The starting design is a 64-residue minibinder against a bacterial GmrSD restriction endonuclease domain-containing protein.

Target sequence: MSHLLSEFPINHSVAKYLLWKYEIHLEQQGKAGYSQTRFDRIISPELEHIAPTTEPENNPHGYDNYDEEFRNQSLNCLGNYLLLSKSHNCAVGNIPLAKKLETYNQNEQQREIKGLVPNNGIWSREIIQMRKDKIINVIMSNC

Starting design: QVRITLPSEKELLRLAVAMADADPDDITYTDENGDEYQVDEVEFELGDDVYVANLKLGRKVKKQ

Modelled complex:
């Protein structure tokens, strides 16, 4: 390793590609009769931060504590990203988790987020890391 | 800008995962002259038997 290390968020095009492959996998696990869409023909998916990059003023908001670790390591982690349609993206942003979850119904990864949130309602750094690991393991297993 | 053709979707996915899981500063491209550049962005092209990574190069990496 010959480089100065700096925190750099995941490239958006890399994240979109991986989340698209993950969506295909989730659909194939048995719930939807979705035909595979080639990546170069996906119509306007947008990348959502599940925990928003600006902490909501609401108390509670449903996300982890926005300390330096969360801000620097979790917010731009693959496990905190989600694909949305363009019209959906216009409707969400810096809002409490519970309000976001009401809208997460357009694709399998969105519906999955509802199931990952524990009964006490926190989208935590631990869940973010676990989701990142799951996405990568699924993608590498289905290669 | 550098266009890399990969032999399969599997190799393209391996590249994508490596980039997502690595510190971005660790991702570099070394040209034929041995000059090393940071990779700032990548775009993927997929089609029937087409698996391409387009790299946007950044600053040249200085050796210690």
């Amino acid at each position: 390793m010959s480089h100065l290390l700096s925190e750099f968020p995941i490239n958006h095009s890399v994240a979109k590609y991986l989340l698209w492959k993950y969506e295909i996998h989730l659909e194939q696990q048995g719930k939807a009769g979705y035909s595979q869409t080639r990546f170069d023909r996906i119509i306007s998916p947008e990348l959502e931060h599940i925990a928003p990059t600006t902490e909501p003023e609401n108390n509670p908001h449903g996300y982890d504590n926005y300390d330096e670790e969360f801000r620097n390591q979790s917010l731009n982690c693959l496990g905190n990203y989600l694909l949305l349609s363009k019209s959906h993206n216009c409707a969400v942003g810096n809002i409490p988790l519970a309000k976001k979850l009401e809208t997460y119904n357009q694709n399998e990864q969105q519906r999955e987020i509802k199931g990952l949130v524990p009964n006490n309602g926190i989208w935590s750094r631990e869940i973010i890391q676990m989701r990142k690991d799951k996405i990568i393991n699924v993608i590498m297993s289905n290669c | 800008q550098v266009r890399i053709t990969l032999p399969s979707e599997k190799e393209l996915l391996r590249l994508a995962v490596a980039m997502a899981d690595a510190d971005p500063d660790d991702i570099t491209y070394t040209d034929e002259n041995g000059d090393e550049y940071q990779v700032d962005e990548v775009e993927f092209e997929l089609g029937d038997d087409v698996y391409v990574a387009n790299l946007k190069l950044g600053r040249k990496v200085k050796k210690q």

Every structure and outcome here reflects a computed view of the interface, not a laboratory measurement.

The binder lays its first helix against a mostly helical patch of the target. Binder L12, L13 and A16 gather around target Y17, with L13 also reaching target K21 and C143, and A16 reaching target L18. Binder K10 rests against target C143, and binder V17 against target M140. Two salt bridges flank these contacts, from binder E9 to target K21 and from binder D21 to target K132.

On the binder's third strand, V42 makes a backbone hydrogen bond to target S13, F44 covers target V14 and Y17, and L46 meets target Y17 and F39. In a binder loop, P24 sits against target F8.

## Round 1: L46→F

The substitution L46→F, on the third strand, leaves the ranking about the same. Phenylalanine keeps leucine's contacts with target Y17 and F39 and adds target W20, but the pose shifts and binder L13 loses touch with target K21. The gain and loss may offset each other. The starting design remains the running best.

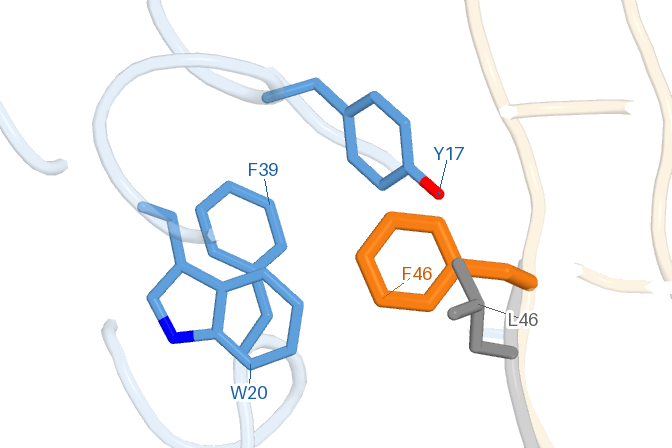
L46→F beside target Y17, W20 and F39, with the old side chain in gray, the new one in orange and target residues in blue. The close-ups each come from a single predicted structure, whose polar contacts are dashed; some don't hold up in repeat predictions, and the text doesn't count them.

## Round 2: D25→H

With D25→H, the design ranks worse. The loop aspartate only grazes target H3 and S6, and the histidine variant cannot be placed reliably. Such faint contacts do not explain the setback, though the lost negative charge may matter.

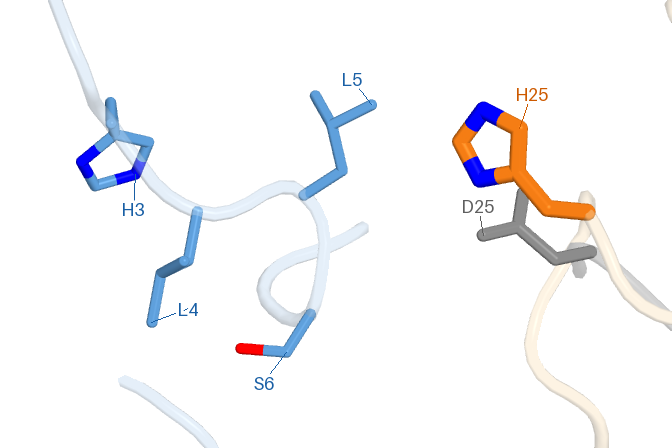
D25→H with target H3, L4, L5 and S6.

## Round 3: D48→T

The calculation disfavors D48→T. This loop aspartate has no lasting contact with the target, yet the binding pose becomes uncertain once a neutral threonine replaces it. The contacts offer no explanation.

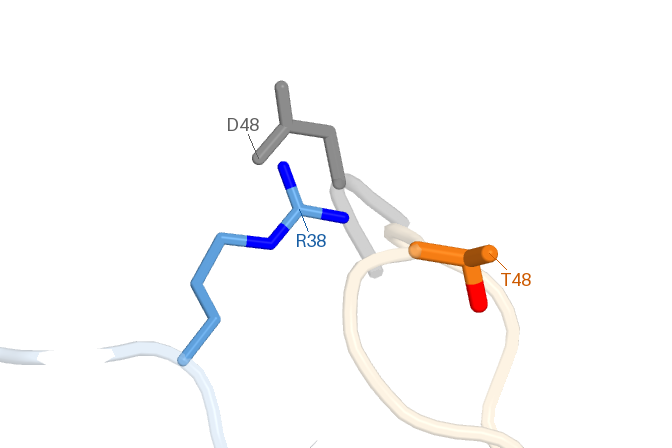
D48→T near target R38, with the variant overlaid on the earlier pose.

## Round 4: P24→R

P24→R gives a poorer predicted binder. Proline sets a compact ring against target F8 and restricts the binder's loop, whereas arginine is long, flexible and charged. Either the fit or the rigidity may be missed, but the variant's position is too uncertain to tell.

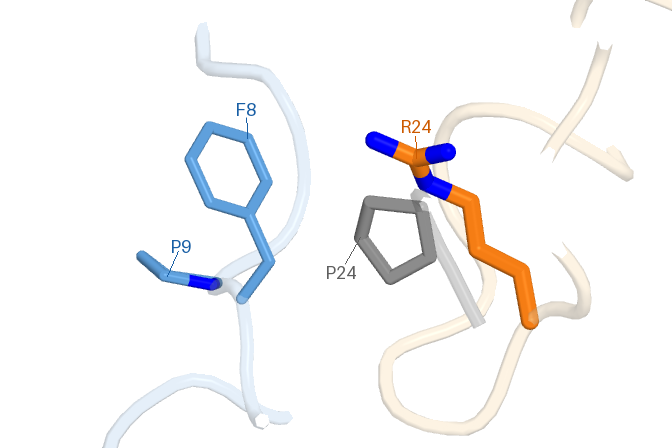
P24→R superimposed on the earlier pose, beside target F8 and P9.

## Round 5: F44→Y

The modelled interaction gets weaker with F44→Y. On the third strand, phenylalanine lies against target V14 and Y17, and tyrosine differs by just a hydroxyl. That polar group may be hard to accommodate in a hydrophobic contact, although there is no dependable pose to confirm it.

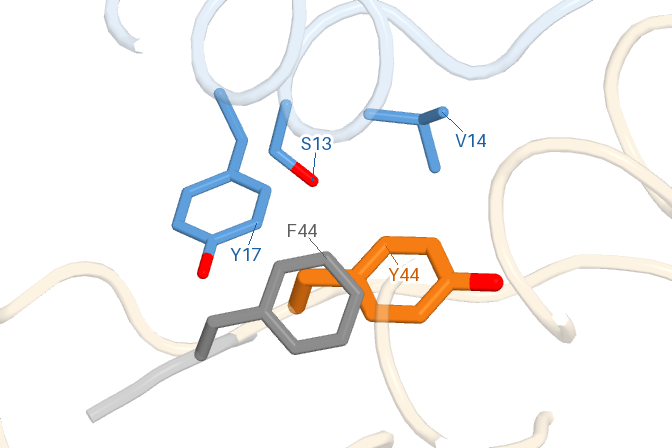
F44→Y with target S13, V14 and Y17.

## Round 6: V42→H and V61→T

Together, V42→H and V61→T are predicted to weaken binding. V42 makes the backbone hydrogen bond to target S13, while V61, in a loop, has no regular target partner. Valine suits a strand, so histidine could unsettle that backbone, but the new arrangement is unresolved and neither substitution is tested alone.

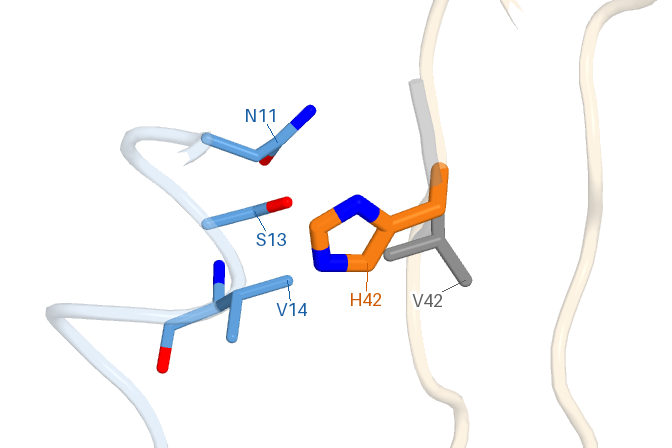
V42→H overlaid on the earlier pose, with target N11, S13 and V14.

## Round 7: D23→V and D25→S

The loop pair D23→V and D25→S ranks worse than the running best. D23 makes no consistent target contact, and D25 merely brushes target H3 and S6. The variant has no well-defined placement, perhaps because removing two aspartates alters the loop's shape or charge.

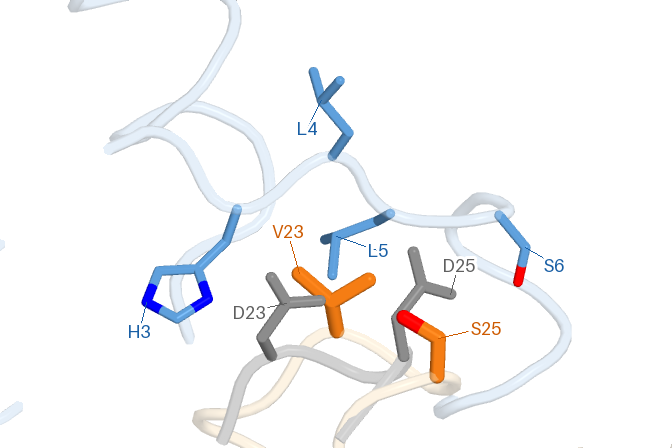
D23→V and D25→S near target H3, L4, L5 and S6.

## Round 8: E9→S and D25→E

Combining E9→S with D25→E weakens the modelled interaction. Serine cannot reproduce the salt bridge from the first helix to target K21, while glutamate keeps the loop's charge near target H3 and S6 on a longer side chain. With the new contacts uncertain, either change could be responsible.

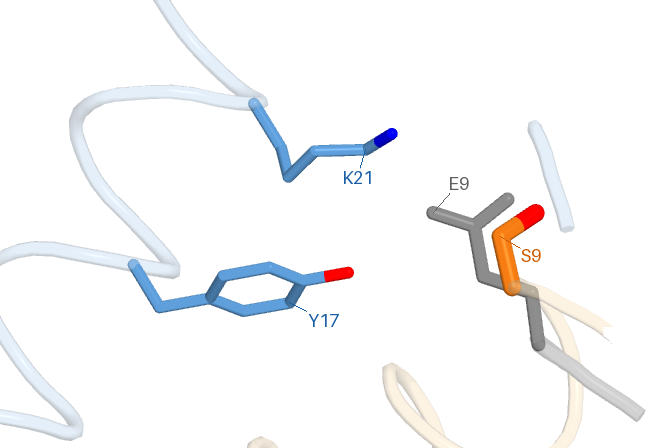
E9→S beside target Y17 and K21.

## Round 9: D25→S and V42→Y

D25→S with V42→Y is disfavored by the calculation. The pair removes a charge at the edge of the interface and puts a bulky ring where the binder's strand bonds to target S13. Crowding is plausible, but no trustworthy pose emerges and the two effects cannot be separated.

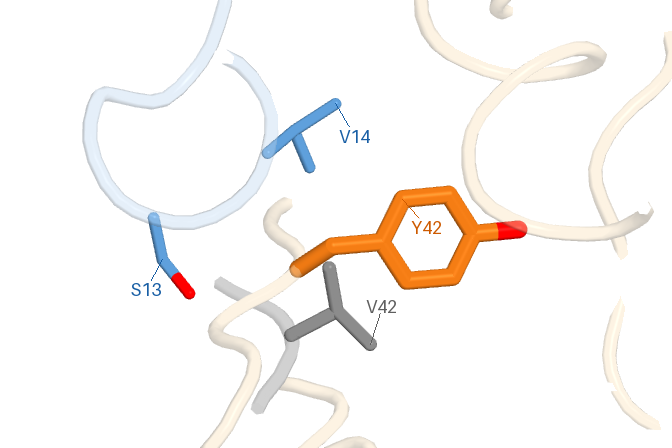
V42→Y with target S13 and V14.

## Round 10: K10→I and D48→R

The variant carrying K10→I and D48→R is a poorer predicted binder. K10 originally leans on target C143, and D48 has no steady partner. A beta-branched isoleucine may suit the helix less well, or the loop's charge reversal may be costly, but the variant's placement is too doubtful to decide.

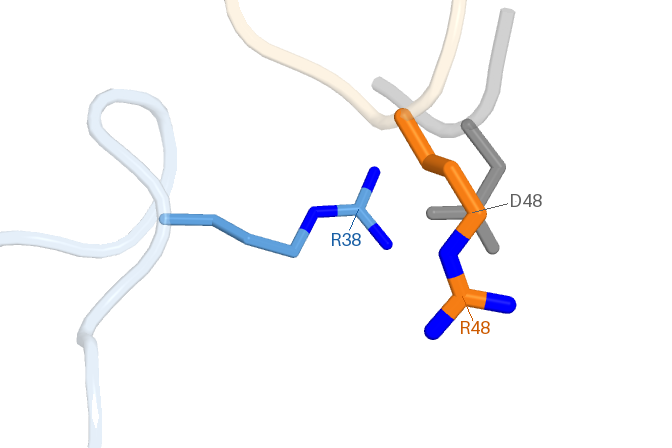
D48→R near target R38, with the variant set onto the earlier pose.

## Round 11: P24→F

P24→F is predicted to weaken binding. An aromatic ring could in principle take over proline's contact with target F8, but no clear binding mode results. Since arginine also ranks worse here, proline's compact shape or backbone constraint probably matters more than hydrophobicity alone.

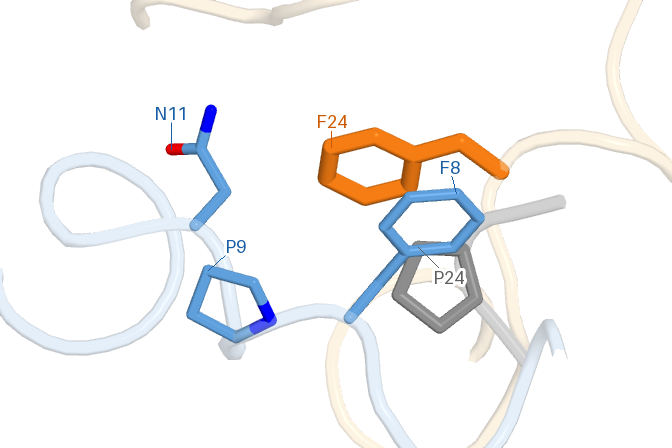
P24→F beside target F8, P9 and N11.

## Round 12: K10→Y and R14→L

The design ranks worse with K10→Y and R14→L. On the first helix, K10 contacts target C143 and R14 just reaches target M140. Both substitutions trade a flexible, positive side chain for a more hydrophobic one. Their new contacts cannot be assigned, so the cause stays open.

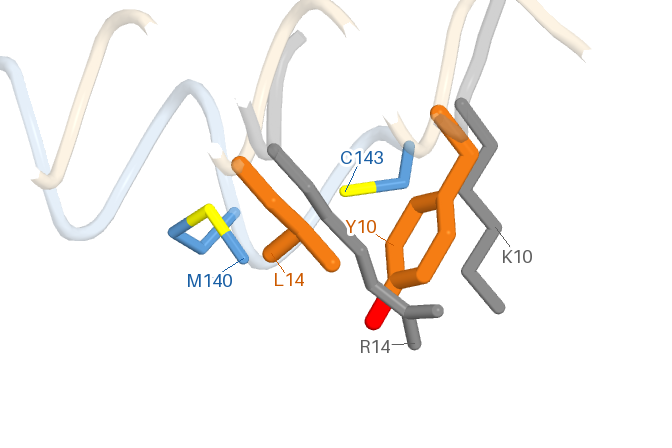
K10→Y and R14→L with target M140 and C143.

## Round 13: D40→S

D40→S makes no appreciable difference to the ranking. The third-strand aspartate skims target F8, and serine skims both F8 and I10. The pose shifts and binder I27 comes against target I10, apparently without much net benefit. The substitution is not kept.

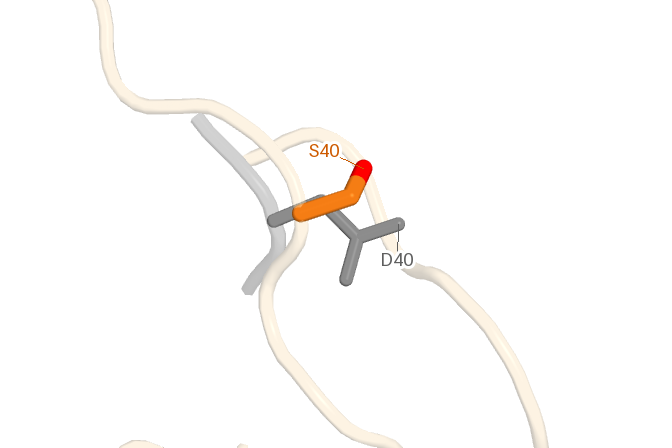
D40→S, with no target residue near enough to be drawn.

## Round 14: P24→F and E41→Q

The calculation disfavors P24→F paired with E41→Q. The proline next to target F8 is again removed, while E41, on the third strand, has no persistent target contact to lose. The pose is indeterminate, as with P24→F alone, so glutamine shows no sign of compensating.

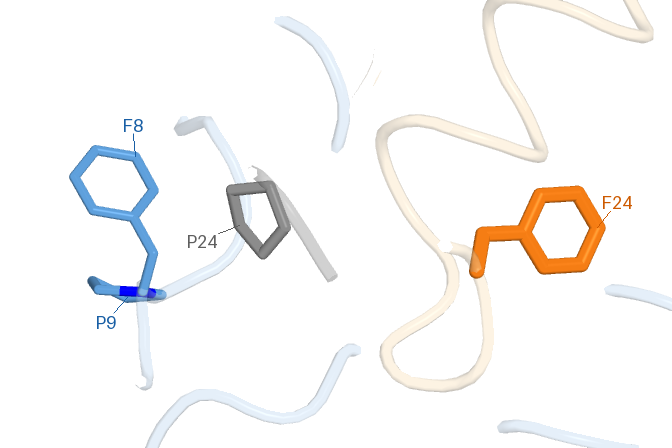
P24→F overlaid on the earlier pose, with target F8 and P9.

## Round 15: D26→M and D48→T

D26→M and D48→T yield a weaker modelled interaction. Neither loop aspartate holds a stable target contact and the variant has no reliable placement, so contacts do not account for the result. D48→T is disfavored alone, leaving methionine's role unclear. The starting design is still the running best.

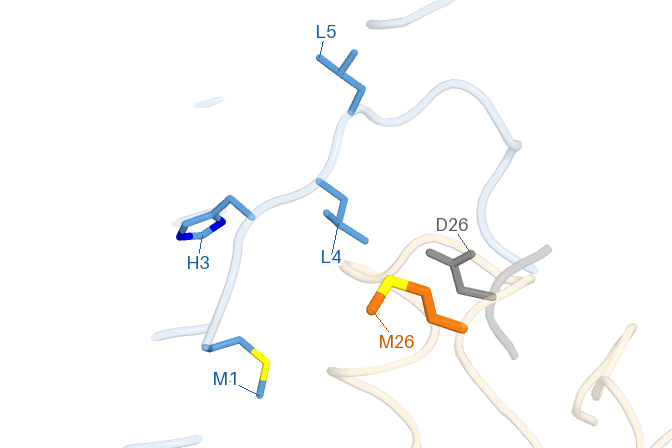
D26→M near target M1, H3, L4 and L5.

## Round 16: L46→V

L46→V ranks far better and becomes the running best. The shorter side chain keeps target Y17 and gives up target F39. Elsewhere, binder E9 now packs against target K21, and binder I27 against target I10.

Valine's preference for strands may steady this part of the binder, or its smaller size may ease the fit. Both readings agree with round 1, where a larger residue reaches more of the target without benefit. The I27 contact also appears with the neutral D40→S, so it is unlikely to explain the gain alone.

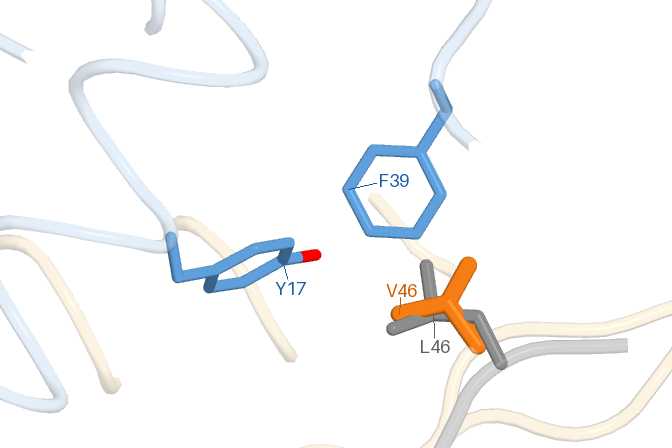
L46→V beside target Y17 and F39.

## Round 17: K10→R and L13→Y

Added to the V46 design, K10→R and L13→Y are predicted to strengthen binding, and both join the running best. Arginine retains lysine's contact with target C143, lies against target M140 and hydrogen bonds to that residue's backbone. Tyrosine keeps leucine's contacts with target Y17, I139 and C143, and exchanges target K21 for M140.

The pose shifts, bringing binder M19 onto target I10 and binder A20 onto target V14. Binder E9 moves against target C143, losing its hydrogen bond to target Y17 and both its packing and salt bridge with target K21. Arginine's hydrogen bond donors and tyrosine's broad ring may repay these losses, but neither substitution can be credited separately.

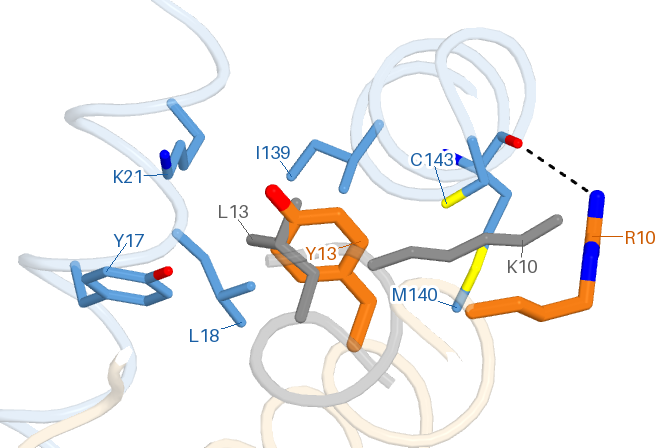
K10→R and L13→Y with target Y17, L18, K21, I139, M140 and C143.

## Round 18: A16→L

A16→L comes out about level with the running best and is not carried forward. On the first helix, alanine touches target L18, whereas leucine meets target V14. Binder Y13 gains a hydrogen bond to target Y17 and a contact with target L18, and binder A20 reaches target L78. However, binder M19 and V42 lose target I10, and binder F44 loses target V14. The added bulk seems to redistribute contacts without improving the fit.

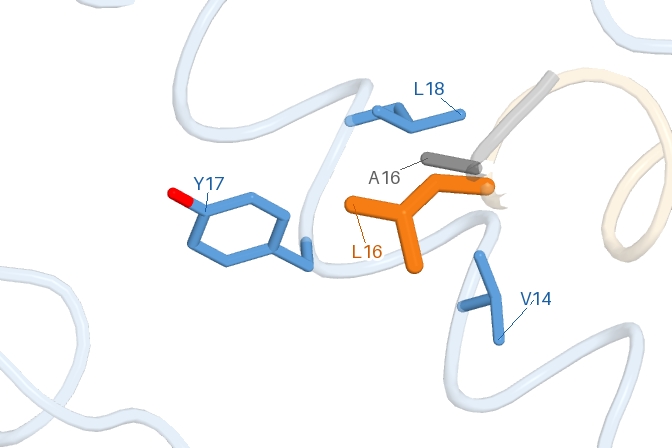
A16→L beside target V14, Y17 and L18.

## The final design

The overall best carries K10→R, L13→Y and L46→V. It ranks far better than the start, and its interface is predicted with confidence.

Final sequence: QVRITLPSERELYRLAVAMADADPDDITYTDENGDEYQVDEVEFEVGDDVYVANLKLGRKVKKQ

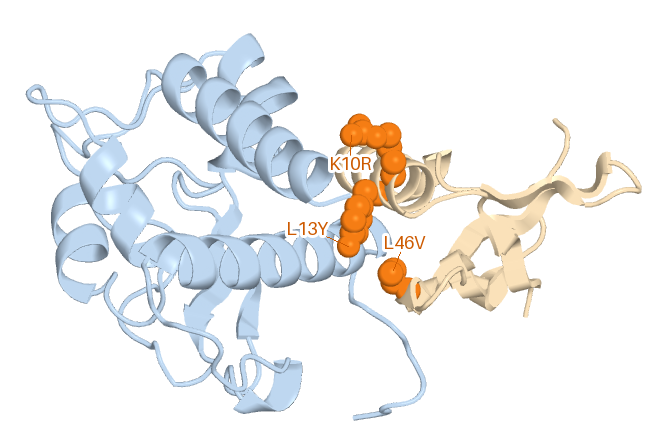
The final complex, with the target in pale blue, the binder in pale orange and side chains that differ from the start as orange spheres.

## What this target wants from a binder

The predictions favor a helix and a strand that together cover the target's hydrophobic helical surface. On the helix, the favored pairing is a long hydrogen bond donor, R10, at target M140 and an aromatic ring, Y13, among target Y17, I139, M140 and C143. Nonpolar binder A16, V17, M19 and A20 cover target I10, V14, A15, L18 and I136. Acidic binder D21 keeps its salt bridge to target K132, while the bridge from E9 is absent in the final pose.

On the strand, the calculation prefers phenylalanine to tyrosine at position 44, against target V14 and Y17. At position 46 it favors compact valine, the one single substitution that brings a large gain. Binder I27, V39 and V42 supply aliphatic contacts around target I10, and the loop proline P24 ends up against target P9 and N11.

The predictions argue against large replacements for P24, and extra bulk at binder positions 16 and 46 earns nothing. Variants that replace the binder's loop aspartates or put a ring at position 42 also rank worse, although much of that evidence comes from paired substitutions, all made on the starting design.